# Antibody Fv variants against holo-[acyl-carrier-protein] synthase

Target, holo-[acyl-carrier-protein] synthase: MIKGIGTDIVEIERIKKAIESNPNFINRFFTEKEIEYFKLRKFNANTISGNFAAKEAVSKALGSGFRGFGLMDIEVLRDELGKPIVNLSDKLYKMFNLDNYNIFISISHSNTDAIAYAIIEVI

Starting Fv, with heavy (HC) and light (LC) chains each numbered sequentially: VH: QVQLQQSGPRLVRPSQTLSLTCAISGDSITNSNVQWSWIRQSPSRGLEWLGRTNYNKKWYNYYAVSVKSRITVNPDTSRNQFTLQLNSVTPEDTALYYCARLLLTDKGSGFFDYWGQGTLVTVSS VL: QSALTQPASVSGSPGQSITISCTGTSSFIAGYAYVSWYQQHPDKAPKVLLYDDSKRPSGVSSRFSGSKSGNTASLTISGLQAEDQADYHCSSDADLFTYVFGGGTKLTVL

All structures and changes in binding described here were computed, not measured.

## The light-chain loops and CDR-H2

Computed against the starting design, LC Ser26Lys/Leu96Pro was negative for binding. LC Leu96 had rested against target Arg14, Ala18, Phe25 and Phe29, whereas proline reached only Phe25. The new lysine met target Arg67, and HC Leu104 lost target Pro23. A stiffer loop or the approach of like charges may have been responsible, but the mutations were not tested separately.

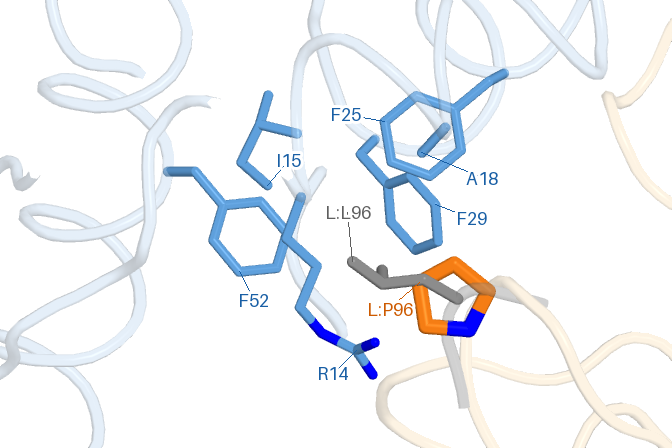
LC Leu96Pro, with the old side chain gray, the new one orange and target residues, including Arg14, Ala18, Phe25 and Phe29, blue. In every panel, a dashed line is a polar contact in that particular model; a bond that most other predictions lack is treated as absent in the text.

The thing to know about HC Asn56Leu/Lys107Gln is that it weakened the predicted interaction. HC Asn56 had hydrogen-bonded to the backbone of target Glu20, which a leucine side chain cannot do, and leucine lay against target Ser21 and Pro23 instead. HC position 107 made only glancing contact either way. New contacts elsewhere, including a salt bridge from LC Asp95 to target Arg14, apparently did not compensate.

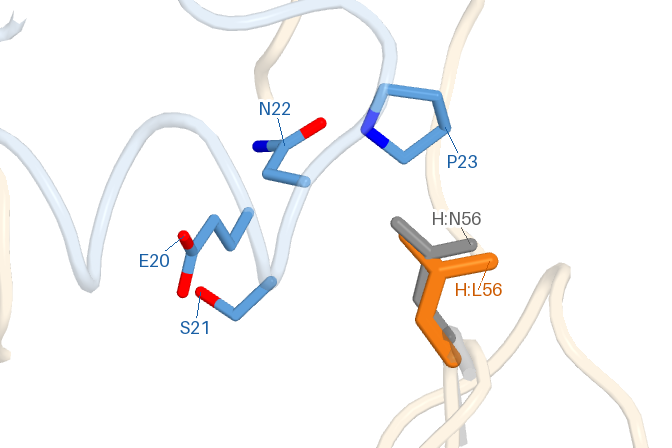
HC Asn56Leu beside target Glu20, Ser21, Asn22 and Pro23.

For variant HC Asn54Val/LC Tyr32Leu, modelled affinity decreased relative to the starting design. Valine gave up the hydrogen bond from HC Asn54 to the backbone of target Ser21. LC Leu32 found target Phe66, Gly70 and Leu71, where tyrosine had made no lasting contact. The lost bond, along with lost packing at target Arg14, Pro23 and Arg28, may have outweighed that gain.

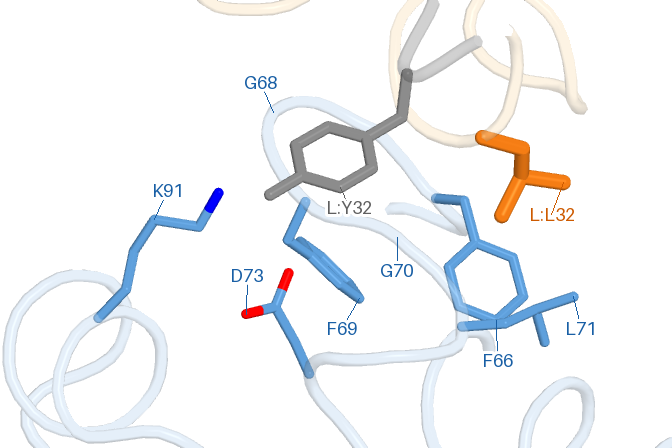
LC Tyr32Leu near target Phe66, Phe69, Gly70 and Leu71.

The predicted interaction between the target and the HC Tyr60Phe variant benefited, and this became the working design. Both rings lay against target Glu20 and Ser21, so the contacts did not explain the gain. One possibility is that the tyrosine hydroxyl was partly shielded from water without a good hydrogen-bonding partner, a cost that phenylalanine would avoid.

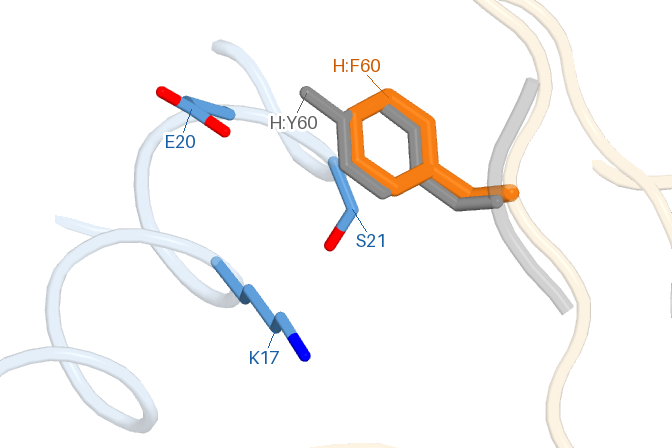
HC Tyr60Phe with target Lys17, Glu20 and Ser21.

## CDR-H3, CDR-H2 and the target around Asn22

Per the model, binding after HC Gly108Pro moved sharply downward from the working design. The glycine backbone had hydrogen-bonded to target Asn22, and the proline variant could not be placed reliably on the target. Proline adds bulk, removes the backbone NH and restricts backbone angles, any of which could have upset the fit of CDR-H3.

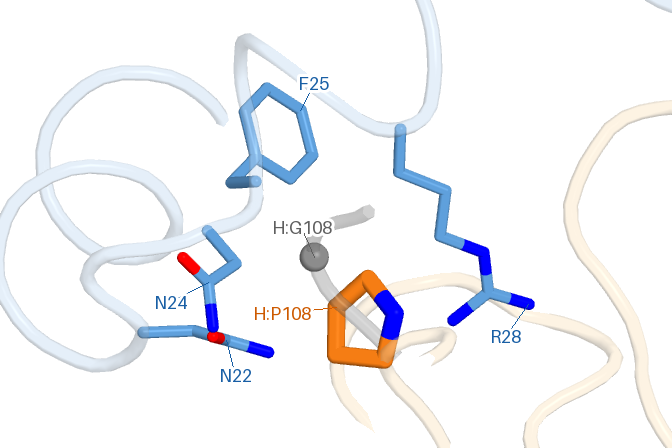
HC Gly108Pro among target Asn22, Asn24, Phe25 and Arg28.

Computed against the working design, HC Phe60Leu/Asp106Glu was strongly negative for binding. Leucine still touched target Glu20 and Ser21, though it lacks a ring's broad face. HC Asp106 had made a backbone hydrogen bond to target Asn27, while the longer glutamate only grazed Asn24 and Asn27. A shifted CDR-H3, poorer packing at HC position 60, or both could account for the drop.

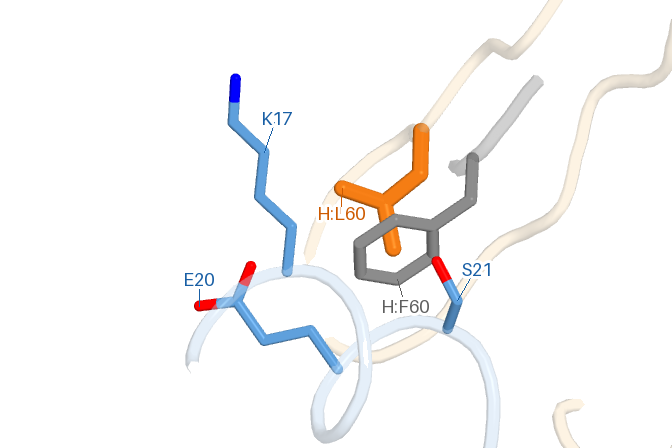
HC Phe60Leu beside target Lys17, Glu20 and Ser21.

The main point about HC Phe60Leu/LC Ala30Gly is that it weakened the modelled interaction. Leucine again kept target Glu20 and Ser21, while the faint contacts of LC position 30 shrank to target Phe66. CDR-H3 also lost contacts with target Pro23 and Asn27. This second setback with leucine suggested a preference for the ring at HC position 60, without isolating it.

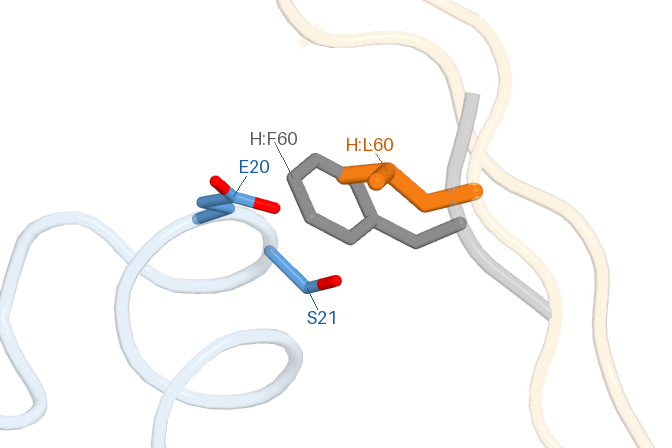
HC Phe60Leu with target Glu20 and Ser21, the old binder laid onto the new pose.

In variant HC Thr105Asp/LC Ala30Gly, predicted affinity fell below that of the working design. HC position 105 kept its backbone hydrogen bond to target Asn24, but the flanking HC Leu104 and Asp106 lost their contacts with target Pro23 and Asn27. LC Gly30 stayed peripheral, although LC Gly31 gained a backbone bond with target Phe66. Adjacent aspartates may have unsettled CDR-H3, or the extra glycine may have loosened CDR-L1.

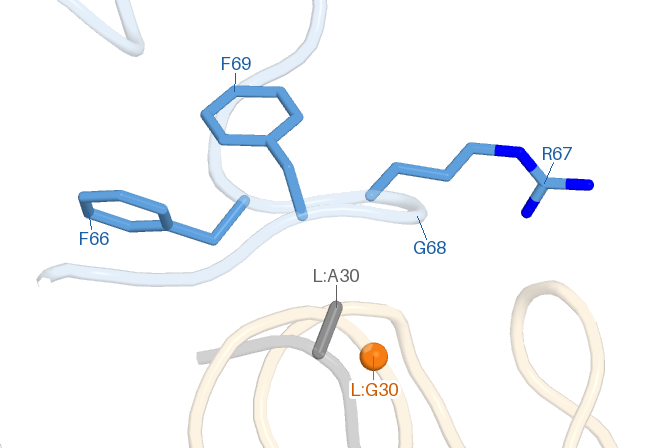
LC Ala30Gly near target Phe66, Arg67, Gly68 and Phe69.

## CDR-L3 and the heavy-chain loops, from target Arg14 to Phe29

The computed interaction between the target and the LC Ser26Gly/Phe97His variant suffered. LC position 26 had no stable contact before or after. LC Phe97 had covered target Arg14, Lys17 and Ala18, and histidine let go of Arg14. Its smaller, more polar ring was plausibly a poorer match for a surface made of alanine and the hydrocarbon stems of basic residues.

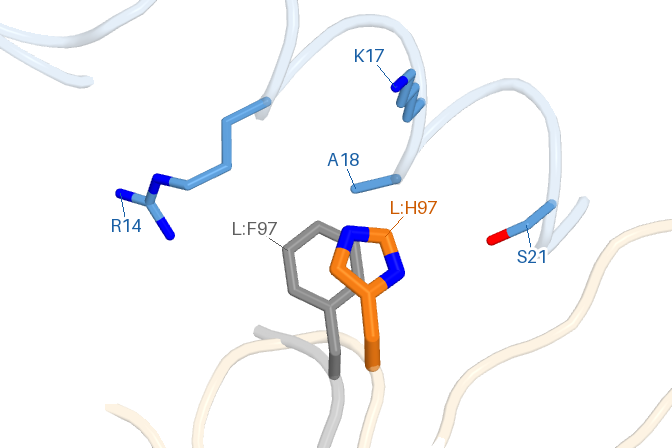
LC Phe97His with target Arg14, Lys17, Ala18 and Ser21.

Per the model, binding after LC Asp95Glu/Leu96Asp moved neither clearly up nor down, and the working design was retained. LC Asp96 abandoned the leucine's hydrophobic contacts, while LC Glu95 gained a backbone hydrogen bond to target Arg14. HC Arg52 and Asn54 also gained bonds to target Ser21. These gains may have offset the loss, and the leucine was evidently dispensable in this setting.

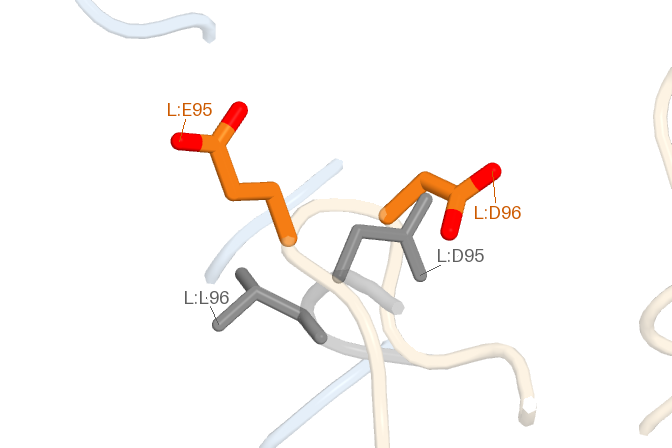
LC Asp95Glu/Leu96Asp, with the old binder laid onto the new pose and no target residue near enough to draw.

When HC Gly108Leu/LC Ser26Glu was computed against the working design, the result was strongly negative for binding. No trustworthy bound arrangement emerged, so the new contacts could not be read. LC Ser26 had made no lasting contact, whereas HC Gly108 had bonded to target Asn22. Given the proline result, replacing the glycine was the likelier cause.

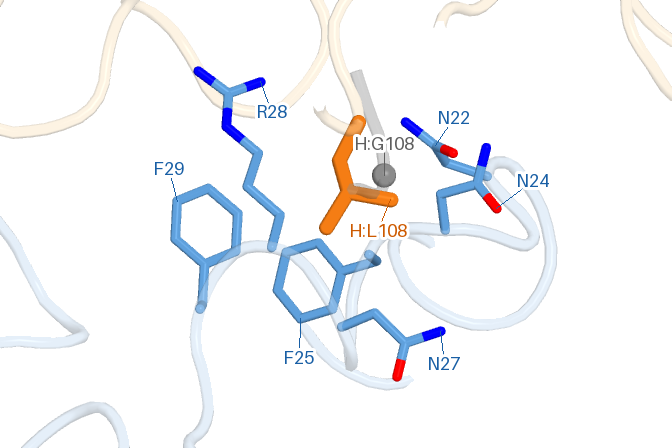
HC Gly108Leu among target Asn22, Asn24, Phe25, Asn27 and Arg28.

The thing to know about LC Asp93Ser is that it left the predicted interaction essentially alone, and it was not carried forward. Aspartate had leaned on target Arg28 and formed a salt bridge with it. Serine made a hydrogen bond instead, and LC Tyr32 picked up target Gly70. A neutral polar partner therefore seemed adequate for this arginine.

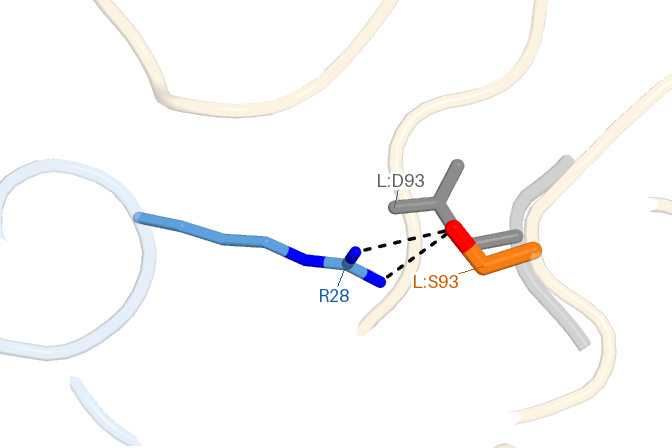
LC Asp93Ser beside target Arg28.

For variant HC Phe60Leu/Gly108Thr, expected affinity decreased greatly relative to the working design. The complex was too uncertain to show what became of the old contacts with target Glu20, Ser21 and Asn22. Earlier HC Leu60 variants had still docked, whereas no replacement of HC Gly108 had docked convincingly. This pointed to a need for glycine's small size or backbone freedom.

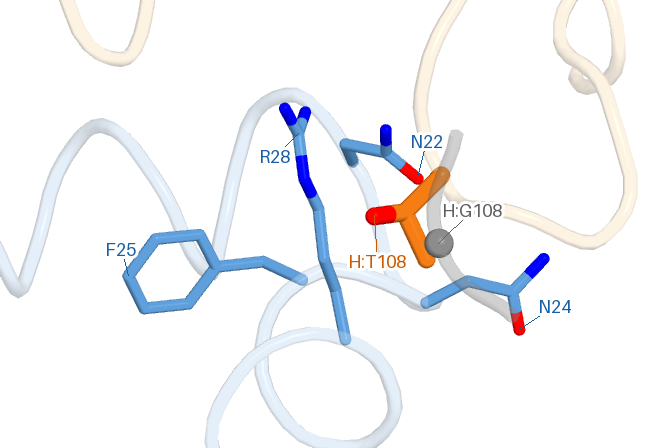
HC Gly108Thr with target Asn22, Asn24, Phe25 and Arg28.

The modelled interaction between the target and the HC Asn54Ser/Ser109Val variant suffered. Serine at HC position 54 lost the bond to the backbone of target Ser21, perhaps because it was too short. HC Val109 gained contact with target Arg28, but its loop lost contacts with target Pro23 and Asn27. As with the earlier HC Asn54 variant, new packing elsewhere did not rescue the design.

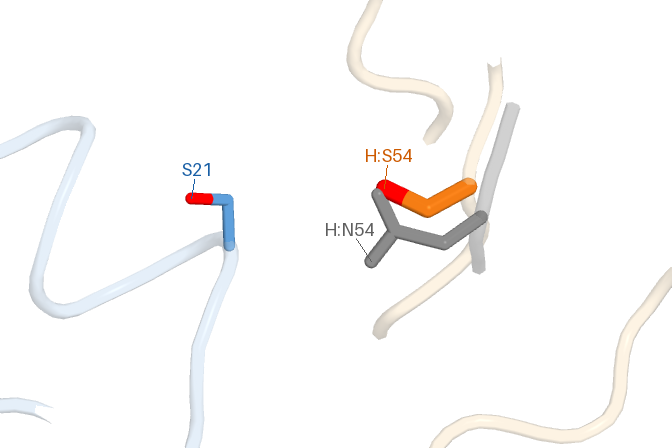
HC Asn54Ser beside target Ser21.

According to the model, binding after HC Lys107Arg/LC Asp95Leu moved downward. In the working design, HC Lys107 shared a backbone-to-backbone hydrogen bond with target Arg28, but arginine only brushed target Asn24 and Arg28 despite keeping the charge. LC Leu95 found no stable partner and removed a negative charge near target Arg14 and Arg28. Either mutation could have contributed.

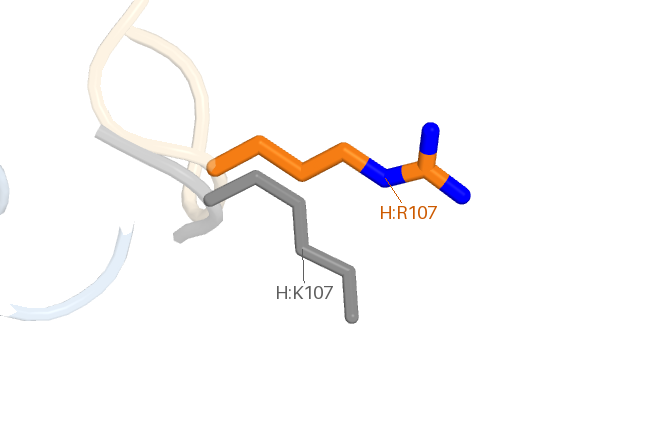
HC Lys107Arg, with no target residue close enough to be shown.

## CDR-H1, CDR-L1 and CDR-L3

Computed against the working design, HC Asn33Gln/LC Gly31Arg was positive for binding, and both mutations were kept. HC Asn33 had lacked a steady partner, while the longer glutamine hydrogen-bonded to target Asn24. LC Gly31 had only skimmed the surface around target Phe66, while arginine formed a salt bridge with target Glu56 and a hydrogen bond to Ser59. Longer reach to polar partners probably helped, though neither mutation was tested alone.

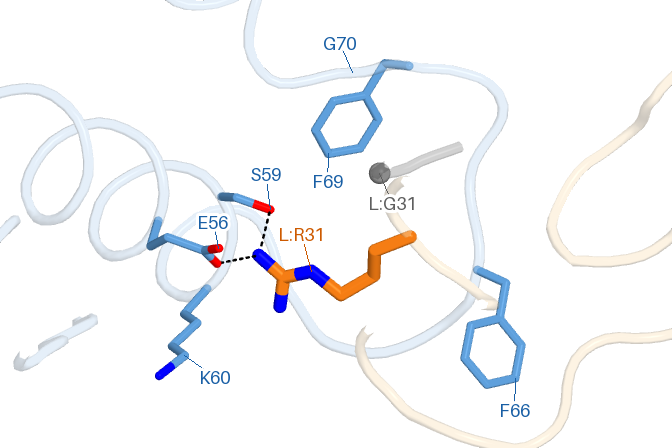
LC Gly31Arg with target Glu56, Ser59, Lys60 and Phe66.

The main point about LC Leu96Phe/Phe97Leu is that it strengthened the predicted interaction, so both mutations joined the working design. LC Leu96 had touched target Ala18, Phe25 and Phe29, whereas phenylalanine reached Ile15, Phe25, Arg28, Phe29 and Phe52. LC Leu97 kept target Lys17 and Ala18 but released Arg14, and HC Lys58 lost a salt bridge with target Glu20. Better filling of the aromatic patch may have outweighed these losses, but the gain belonged to the pair.

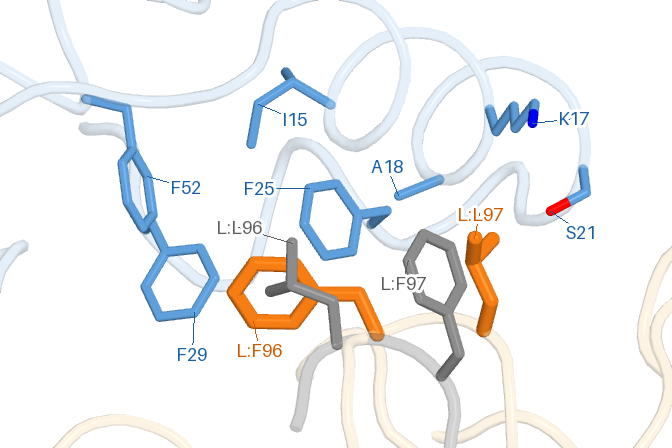
LC Leu96Phe/Phe97Leu among target Ile15, Lys17, Ala18, Phe25, Phe29 and Phe52.

## The whole interface

The best design overall combined HC Asn33Gln/Tyr60Phe with LC Gly31Arg/Leu96Phe/Phe97Leu. It was predicted to bind far better than the starting design, and its interface was modelled with confidence.

Final sequences: VH: QVQLQQSGPRLVRPSQTLSLTCAISGDSITNSQVQWSWIRQSPSRGLEWLGRTNYNKKWFNYYAVSVKSRITVNPDTSRNQFTLQLNSVTPEDTALYYCARLLLTDKGSGFFDYWGQGTLVTVSS VL: QSALTQPASVSGSPGQSITISCTGTSSFIARYAYVSWYQQHPDKAPKVLLYDDSKRPSGVSSRFSGSKSGNTASLTISGLQAEDQADYHCSSDADFLTYVFGGGTKLTVL

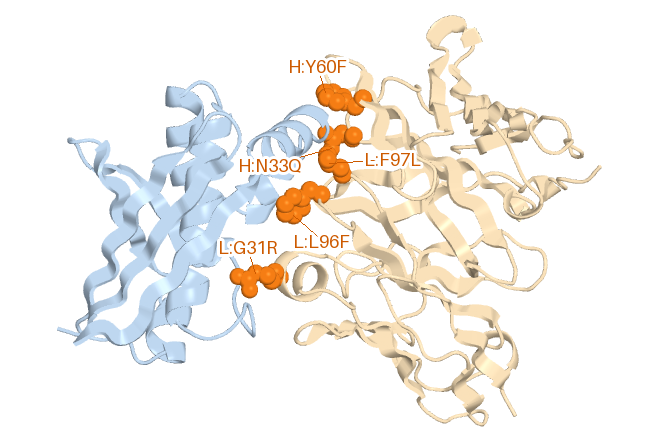
The final complex, with the target pale blue, the binder pale orange and side chains that differ from the start as orange spheres.

On the heavy chain, the predictions favored preserving the hydrogen bonds along target Glu20 to Asn24. HC Asn54 and Asn56 offered amide side chains to the target backbone, HC Arg52 and Gln33 bonded to target Ser21 and Asn24, and HC Thr105 and Gly108 bonded through their own backbones. Packing came from HC Leu104 and from HC position 60, where phenylalanine fared best.

On the light chain, they favored an aromatic residue at LC position 96 against target Phe25, Phe29 and Phe52, paired with leucine at LC position 97. They also favored a long, positive side chain at LC position 31 facing target Glu56, introduced together with HC Gln33. At LC position 93, either aspartate or serine served as a polar partner for target Arg28.

The clearest thing to avoid was replacing HC Gly108. The predictions also disfavored variants that altered its CDR-H3 neighbors, replaced HC Asn54 or Asn56, or carried HC Leu60, LC Gly30, LC Pro96 or LC His97, although all of that evidence came from paired mutations.